Scientist: How does a nanobody grip a site where greasy leucines and methionines lie among charged arginines and glutamates? The target is a Uma2 family endonuclease from Streptomyces.

Target sequence: MTVMTDRPHMLTEEFEELAFAARNRMEGLQLEFIDGKLRSRALGDGSHGMIVQWLTRICMQHDPELWLHPGRGLKVQAGRDGRAIPNASLAHSGAFAGHGEWSDPDPVLMAVEVTSWNSDTDRRHHQEKPRVYAESGIPVYLVIDRAKFEVSVHSEPAGQRYECVRTVSYGRDVHLPDPVGITLRTEVLKDWVR

Starting nanobody: QVQLVESGGRLVQTGGSLRLSCAASGDIYIPYEMGWFRQAPGKEREFVAAILIYGASKYYADSVAGRFTISRDNAKNTVALQMNSLKPEDTAIYYCAAALIPRDDDELYYWGQGTQVTVSS

The two are predicted to dock like this:
């Protein structure tokens, strides 16, 4: 079956109208728009939520003004044509005050993705998202890979990629570099693998 | 499984009008766009018209703009194509198509089986 490559490309404005209508029409759908293509965002389970709250606590204990904002829609890529919803975005308190559904990524210090336990989204989290967030100038990208039991930290964005990537197994410490400046102790992640 | 069912294709004379309809049924993926493509014998399938289910934006190929109108039922996953001022060049198999988003995946496209439209001189 031939793909619909010959139809007019959806404009970012049209995507935003679609995503708003779908969200408000009772399905709870969250959509992303990357490279002119739509896709849905994975629903998190209980362990996903626990991991996000664990990170929230660590960040606030380090600096009470450092907030991990869940589900913040961001205008991404160099041209700001893309729309992504990281599982969480680290920024100072008040950074998104007065913003609409989609925010400029400039205040974001770190984007966070927590993979689904049984997800086939490895390409998305380890290939596409690093490119997208690096293009947006987000300094740090943290992946908590529940399928591989690994934590990956991407930093030093340069164009379409991060120049530095560090991956550790659950249980090992990993450093979130400046501007985050936190060392994560990941042992507790082992308690949430089920 | 998603099924798209077209209806309304038939033989008409040049200058005539015809209305095609397409209904979507089956297990729920999230349809966001529906439309029509056509394929004449010996030619590549070409885009005809599309409508966003939630934005109401409509798109037309240049060859049909002003003659064809796409519409949808606000409460249902159905679309129609009103074809006026038909020309022999409009003779083709018309396929309904839908763009769907599976949960936690990239968009996916489904096609109907097609309905024949023949425009005689």
């Amino acid at each position: 079956m031939t793909v619909m490559t010959d139809r007019p490309h959806m404009l970012t404005e049209e995507f935003e109208e679609l995503a708003f209508a779908a969200r408000n029409r009772m399905e709870g759908l969250q959509l992303e728009f990357i490279d002119g293509k739509l896709r849905s965002r994975a629903l998190g389970d209980g362990s996903h939520g626990m991991i996000v709250q664990w990170l929230t606590r660590i960040c606030m204990q380090h600096d009470p003004e450092l907030w991990l904002h869940p589900g913040r829609g961001l205008k991404v890529q160099a041209g700001r044509d893309g729309r992504a919803i990281p599982n969480a975005s680290l920024a100072h308190s008040g950074a998104f005050a007065g913003h609409g559904e989609w925010s400029d990524p400039d205040p974001v210090l770190m984007a966070v993705e927590v993979t689904s336990w049984n997800s086939d989204t490895d390409r998305r989290h380890h290939q596409e998202k690093p490119r997208v967030y690096a293009e947006s100038g987000i300094p740090v990208y943290l992946v908590i890979d529940r399928a591989k039991f690994e934590v990956s930290v991407h930093s030093e964005p340069a164009g379409q990629r991060y120049e530095c990537v560090r991956t550790v197994s659950y249980g090992r410490d990993v450093h979130l570099p400046d501007p985050v400046g936190i060392t994560l102790r990941t042992e507790v992640l082992k308690d949430w693998v089920r | 499984q998603v099924q798209l069912v077209e209806s309304g294709g038939r033989l008409v004379q040049t200058g005539g009008s015809l209305r095609l309809s397409c209904a979507a049924s089956g297990d729920i993926y999230i349809p966001y766009e529906m439309g029509w493509f056509r394929q004449a014998p010996g030619k590549e399938r070409e885009f005809v018209a599309a409508i966003l289910i939630y934005g109401a934006s409509k798109y037309y190929a240049d060859s049909v703009a002003g003659r064809f109108t796409i519409s949808r039922d606000n409460a249902k996953n159905t679309v129609a194509l009103q074809m006026n001022s038909l020309k022999p060049e409009d003779t083709a198999i018309y396929y309904c198509a839908a763009a769907l988003i599976p949960r936690d995946d990239d968009e996916l496209y489904y096609w109907g089986q097609g309905t024949q439209v023949t425009v005689s001189s």

Colleague: It has to cover nonpolar surface while leaving charges with partners or water. All structures and outcomes here are computed predictions, untested by experiment. Numbering is sequential along each chain, with no antibody scheme.

Scientist: What does Y109G in the binder's CDR3 do?

Colleague: It is predicted to be harmless but no help, so the start remains the working design. The tyrosine lies against target M4, whereas glycine only grazes target M1 and V3. New contacts elsewhere, including binder E33 with target M4, may compensate.

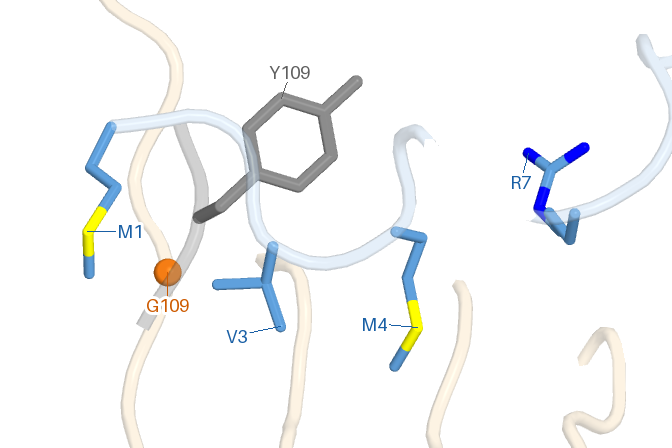
Y109G near target M1, V3, M4 and R7, with the old side chain gray, the new orange and target residues blue. Here and below, any dashes link polar atoms that lie close in one sampled model; the description keeps to bonds found in a majority of the models.

Scientist: And Y54L in CDR2 with D105L in CDR3?

Colleague: That variant ranks worse and is dropped. Y54 covers L18, A21 and R25 on a target helix, while D105 hardly reaches the target. Losing the ring is a plausible cause, but the edits come together and the new pose is uncertain.

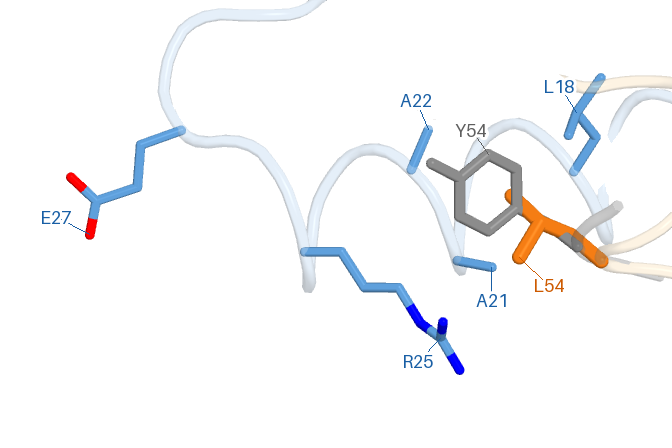
Y54L beside target L18, A21 and R25.

Scientist: What about D106P in CDR3?

Colleague: Predicted affinity decreases, so D106 stays. Proline cannot replace its salt bridge to target R124 and may constrain the loop, though no reliable pose shows this.

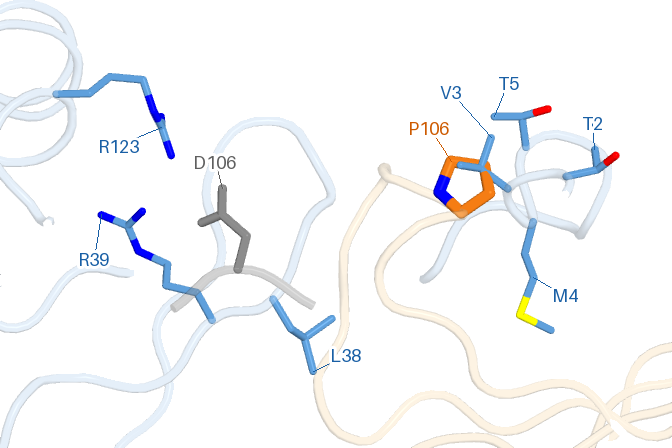
D106P overlaid on the earlier pose, near target M4, L38 and R39.

Scientist: How does I30M in CDR1 fare with I101T in CDR3?

Colleague: The pair is predicted to be harmful, and both isoleucines remain. I30 touches target L29, and I101 rests on target strand residues L31, L38 and S40. The variant's placement is unclear, but a smaller, polar threonine may suit those leucines poorly.

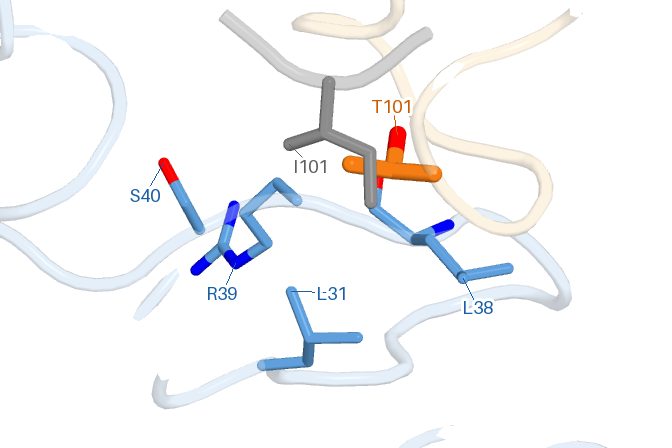
I101T overlaid on the earlier pose, with target L31, L38 and S40.

Scientist: And A56S with S57T in CDR2?

Colleague: They rank worse and are discarded. A56 has no stable partner, and S57 only brushes target E14. With no dependable new pose, the contacts don't explain the loss.

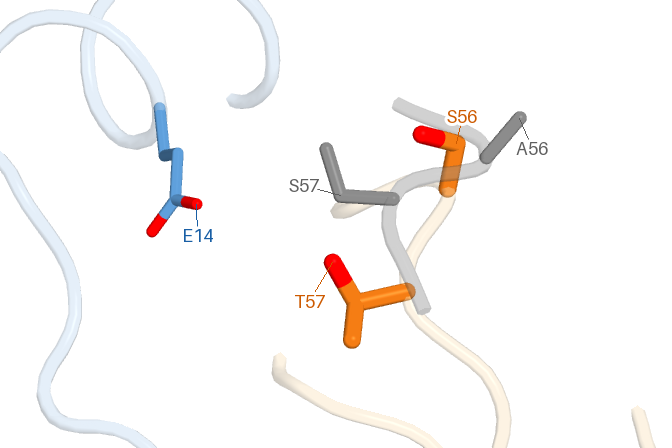
A56S and S57T near target E14.

Scientist: What happens with A97Y, at the base of CDR3?

Colleague: Predicted affinity increases, and Y97 joins the working design. Alanine scarcely reaches target M4, while tyrosine packs against it. The larger ring probably covers more of that flexible, nonpolar side chain.

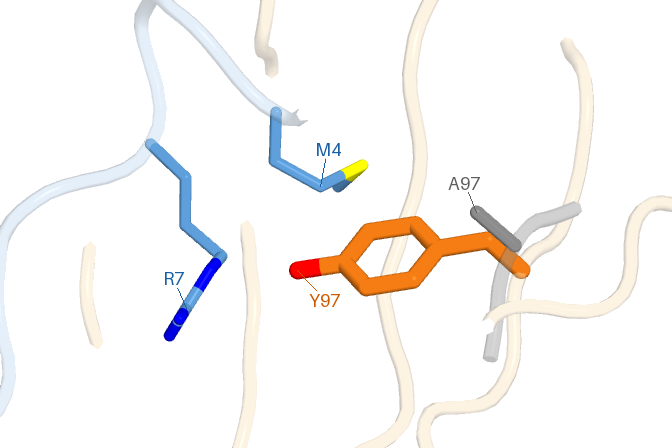
A97Y with target M4 and R7.

Scientist: On that background, what does L52V in CDR2 do?

Colleague: It is predicted to bind more weakly, so leucine stays. L52 sits against target M10 and E14. Valine is shorter and branches nearer the backbone, which may spoil the fit, although its pose is unresolved.

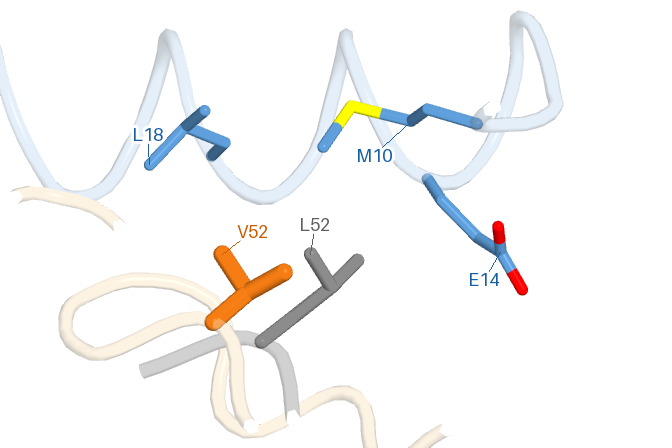
L52V beside target M10, E14 and L18.

Scientist: What about G55N in CDR2 with D106I?

Colleague: This variant ranks worse and is set aside. Asparagine hydrogen-bonds to target E17, which glycine only skims, and binder D105 gains a salt bridge to target R39. But isoleucine gives up the bridge to target R124, and binder L52 leaves target M10. Those losses seem to outweigh the gains.

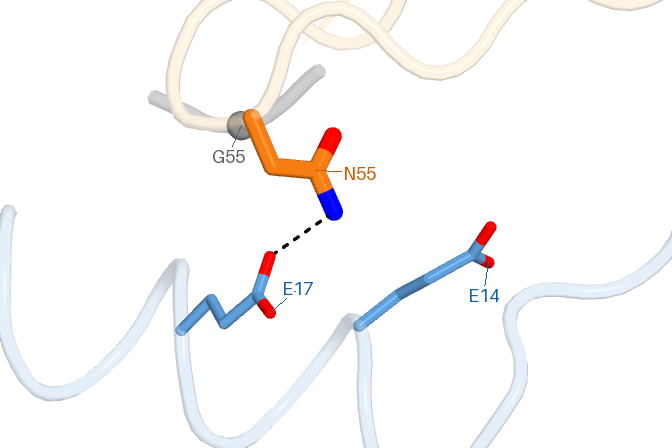
G55N near target E14 and E17.

Scientist: And Y54K alone?

Colleague: Predicted affinity decreases sharply, so Y54 is retained. No trustworthy pose emerges. Lysine, like leucine, lacks a broad ring to cover target L18 and A21, and its charge may also repel target R25.

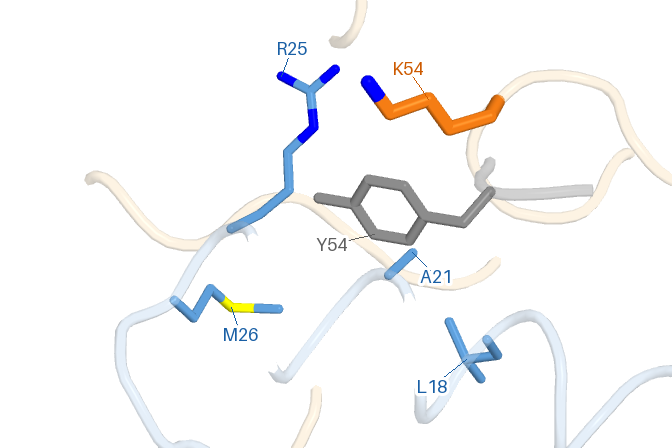
Y54K overlaid on the earlier pose, by target L18, A21 and R25.

Scientist: How about E33F in CDR1 with L52G?

Colleague: They rank far worse, and neither is kept. The edits remove the charge that pairs with target R7 and the side chain that meets target M10 and E14. Either could matter, and the new contacts are uncertain.

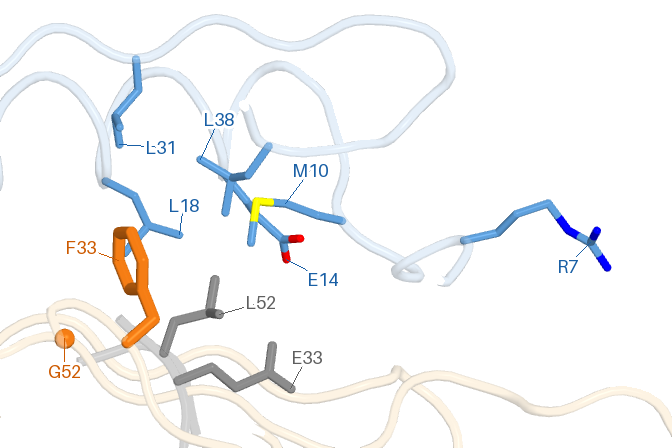
E33F and L52G with target R7, M10 and E14.

Scientist: What of S57P with Y109H?

Colleague: The combination is predicted to be harmful and is left behind. In the working design, S57 hydrogen-bonds to target E14 and Y109 touches target M4. The variant has no clear pose, but since glycine is tolerated at 109 in the starting design, suspicion falls on proline, which lacks serine's hydroxyl.

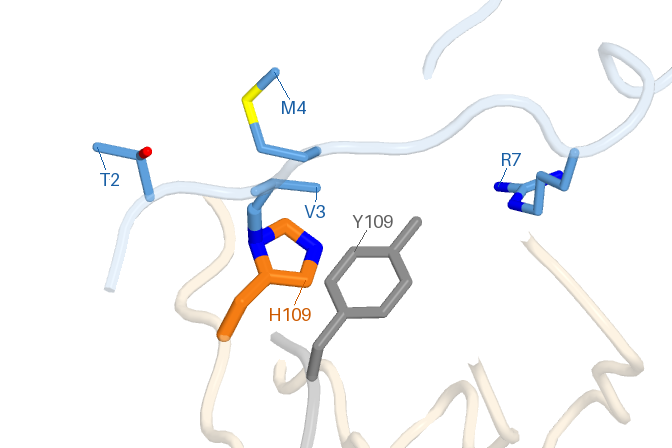
Y109H near target V3, M4 and R7.

Scientist: And Y97T with D104L, both in CDR3?

Colleague: That variant is predicted to bind much more weakly, so the working design stands. It loses the ring on target M4 and an aspartate that bridges to target R124, touches target A42 and has a backbone hydrogen bond with target S40. Both losses may contribute, but the replacements cannot be placed reliably.

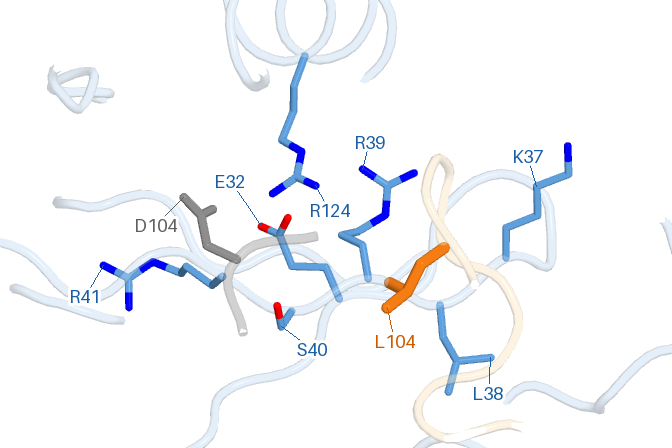
D104L overlaid on the earlier pose, near target R39, S40 and R124.

Scientist: What does Y32W in CDR1 do alongside I101M?

Colleague: The pair ranks far worse and is rejected. Y32 nestles among target M10, L18 and L38, and I101 against target L31, L38, R39 and S40. Both replacements are hydrophobic, so shape probably matters here, though there is no firm pose to confirm a clash.

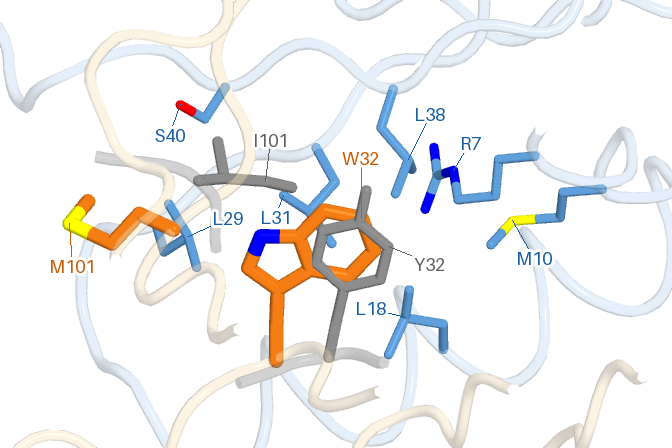
Y32W and I101M among target M10, L18, L31 and L38.

Scientist: How about E107P with Y109D in CDR3?

Colleague: Together they are predicted to be helpful, and both enter the working design. Position 109 trades packing on target M4 for a salt bridge with target R7. E107 only grazes target K37 and L38, and proline has no steady contact in this variant. The pose shifts: binder framework residue F37 meets target R7, while binder L52, Y97 and D104 lose contacts with target M10, M4 and S40, respectively. The new charge pair may explain the gain, but proline could also help by shaping the loop.

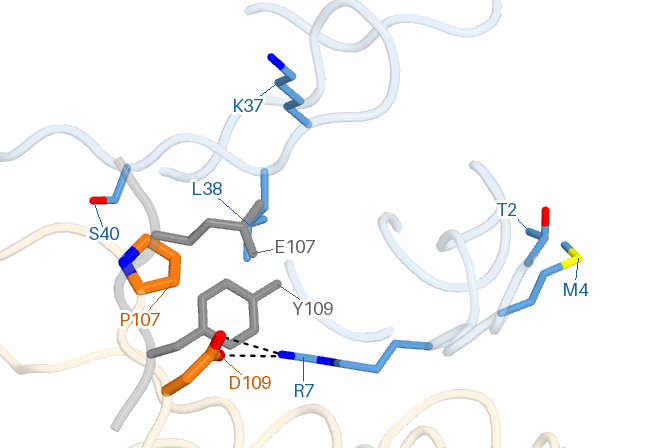
E107P and Y109D with target M4, R7, K37 and L38.

Scientist: And Y29F in CDR1 with D105S?

Colleague: This variant is predicted to bind more tightly and becomes the working design. Neither old residue has a stable partner. F29 now lies on target M26 and L29, with a backbone hydrogen bond to target R25, although binder I30 leaves target M26. S105 makes a backbone hydrogen bond with target S40, and binder D106 bonds to that residue's backbone. Phenylalanine may suit the nonpolar loop and serine may ease crowding among negative charges, but neither effect is isolated.

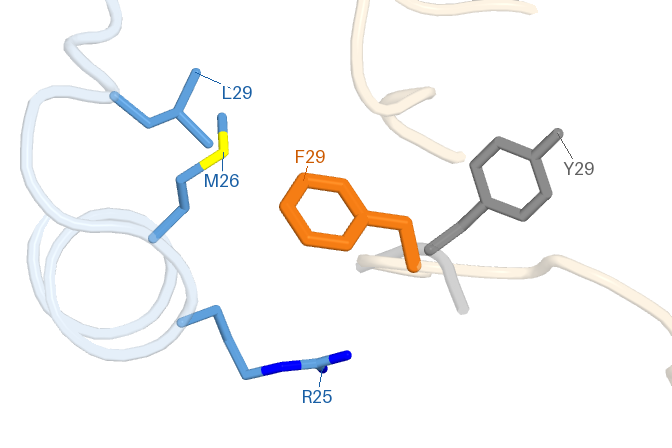
Y29F beside target R25, M26 and L29.

Scientist: What happens when E33K accompanies the CDR3 edit A99P?

Colleague: Predicted affinity decreases steeply, and both are dropped. E33 forms a salt bridge with target R7, which A99 hardly contacts. Lysine would put like charges together, and proline might distort CDR3. The pose is too uncertain to say more.

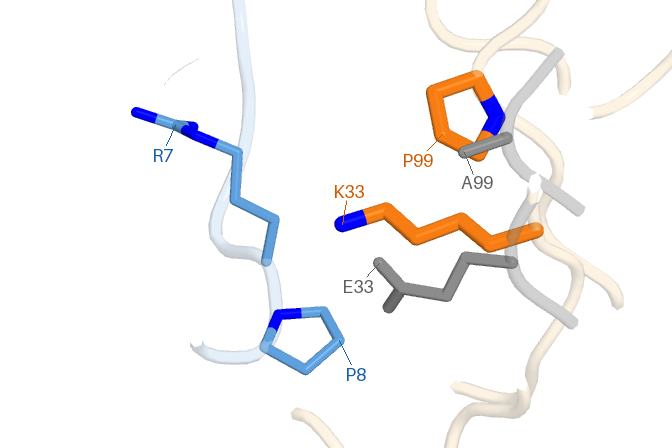
E33K and A99P near target R7 and P8.

Scientist: What about R103I in CDR3?

Colleague: It ranks worse, so arginine stays. Both residues are marginal, with arginine skimming target M26 and isoleucine target L29 and S40. Binder P102 and D104 gain backbone hydrogen bonds to target S40, but binder F29, I30 and Y54 lose packing on target M26, R25 and E17, respectively. The cost may therefore be indirect.

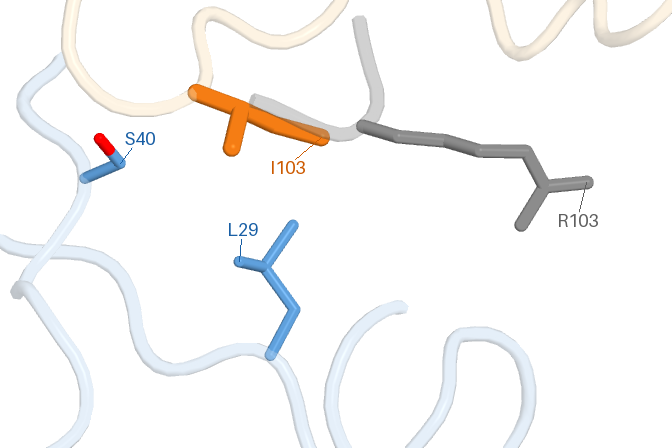
R103I near target L29 and S40, with the old binder overlaid on the new pose.

Scientist: And F29S with L52I?

Colleague: The variant is predicted to bind more weakly and is not adopted. Serine loses the contacts of F29 with target R25, M26 and L29, and binder D106 loses its bond to target S40. Isoleucine packs against target E14, which L52 by now only brushes, but that apparently cannot make up the difference.

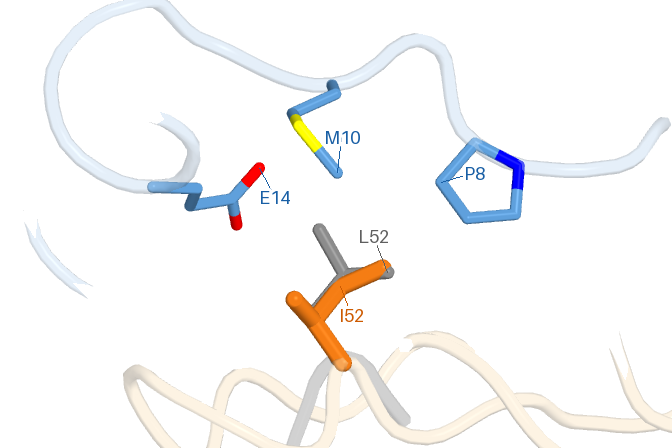
L52I with target P8, M10 and E14.

Scientist: Which design comes out best overall?

Colleague: The one carrying Y29F, A97Y, D105S, E107P and Y109D. It ranks far better than the start, and its predicted interface is moderately confident.

Final sequence: QVQLVESGGRLVQTGGSLRLSCAASGDIFIPYEMGWFRQAPGKEREFVAAILIYGASKYYADSVAGRFTISRDNAKNTVALQMNSLKPEDTAIYYCYAALIPRDSDPLDYWGQGTQVTVSS

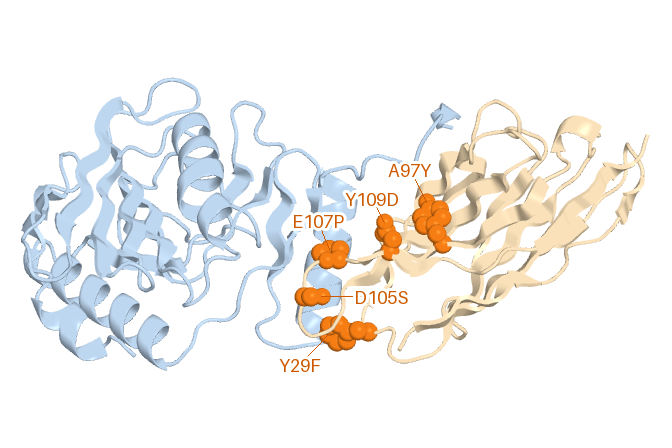
The final complex, with the target pale blue, the binder pale orange and side chains that differ from the start as orange spheres.

Scientist: So what does this target want from a binder?

Colleague: The predictions favor closely fitted aromatic and nonpolar side chains: Y32 and I101 around target L18 and L38, Y54 along the target helix, and F29 on target M26 and L29. Around those, they favor matched polar partners. Acidic E33 and D109 pair with target R7, while the rings of binder F37, F47 and Y97 pack against it. Acidic D106 meets target R124, the hydroxyls of S57 and Y59 suit target E14, and S105 supplies a backbone bond to target S40.

They disfavor lysine at binder 33 or 54, removing the acid at 106, shortening L52, and reshaping Y32 or I101, although several of those lessons rest on paired edits. They also warn against judging an edit by one new contact when others are lost elsewhere.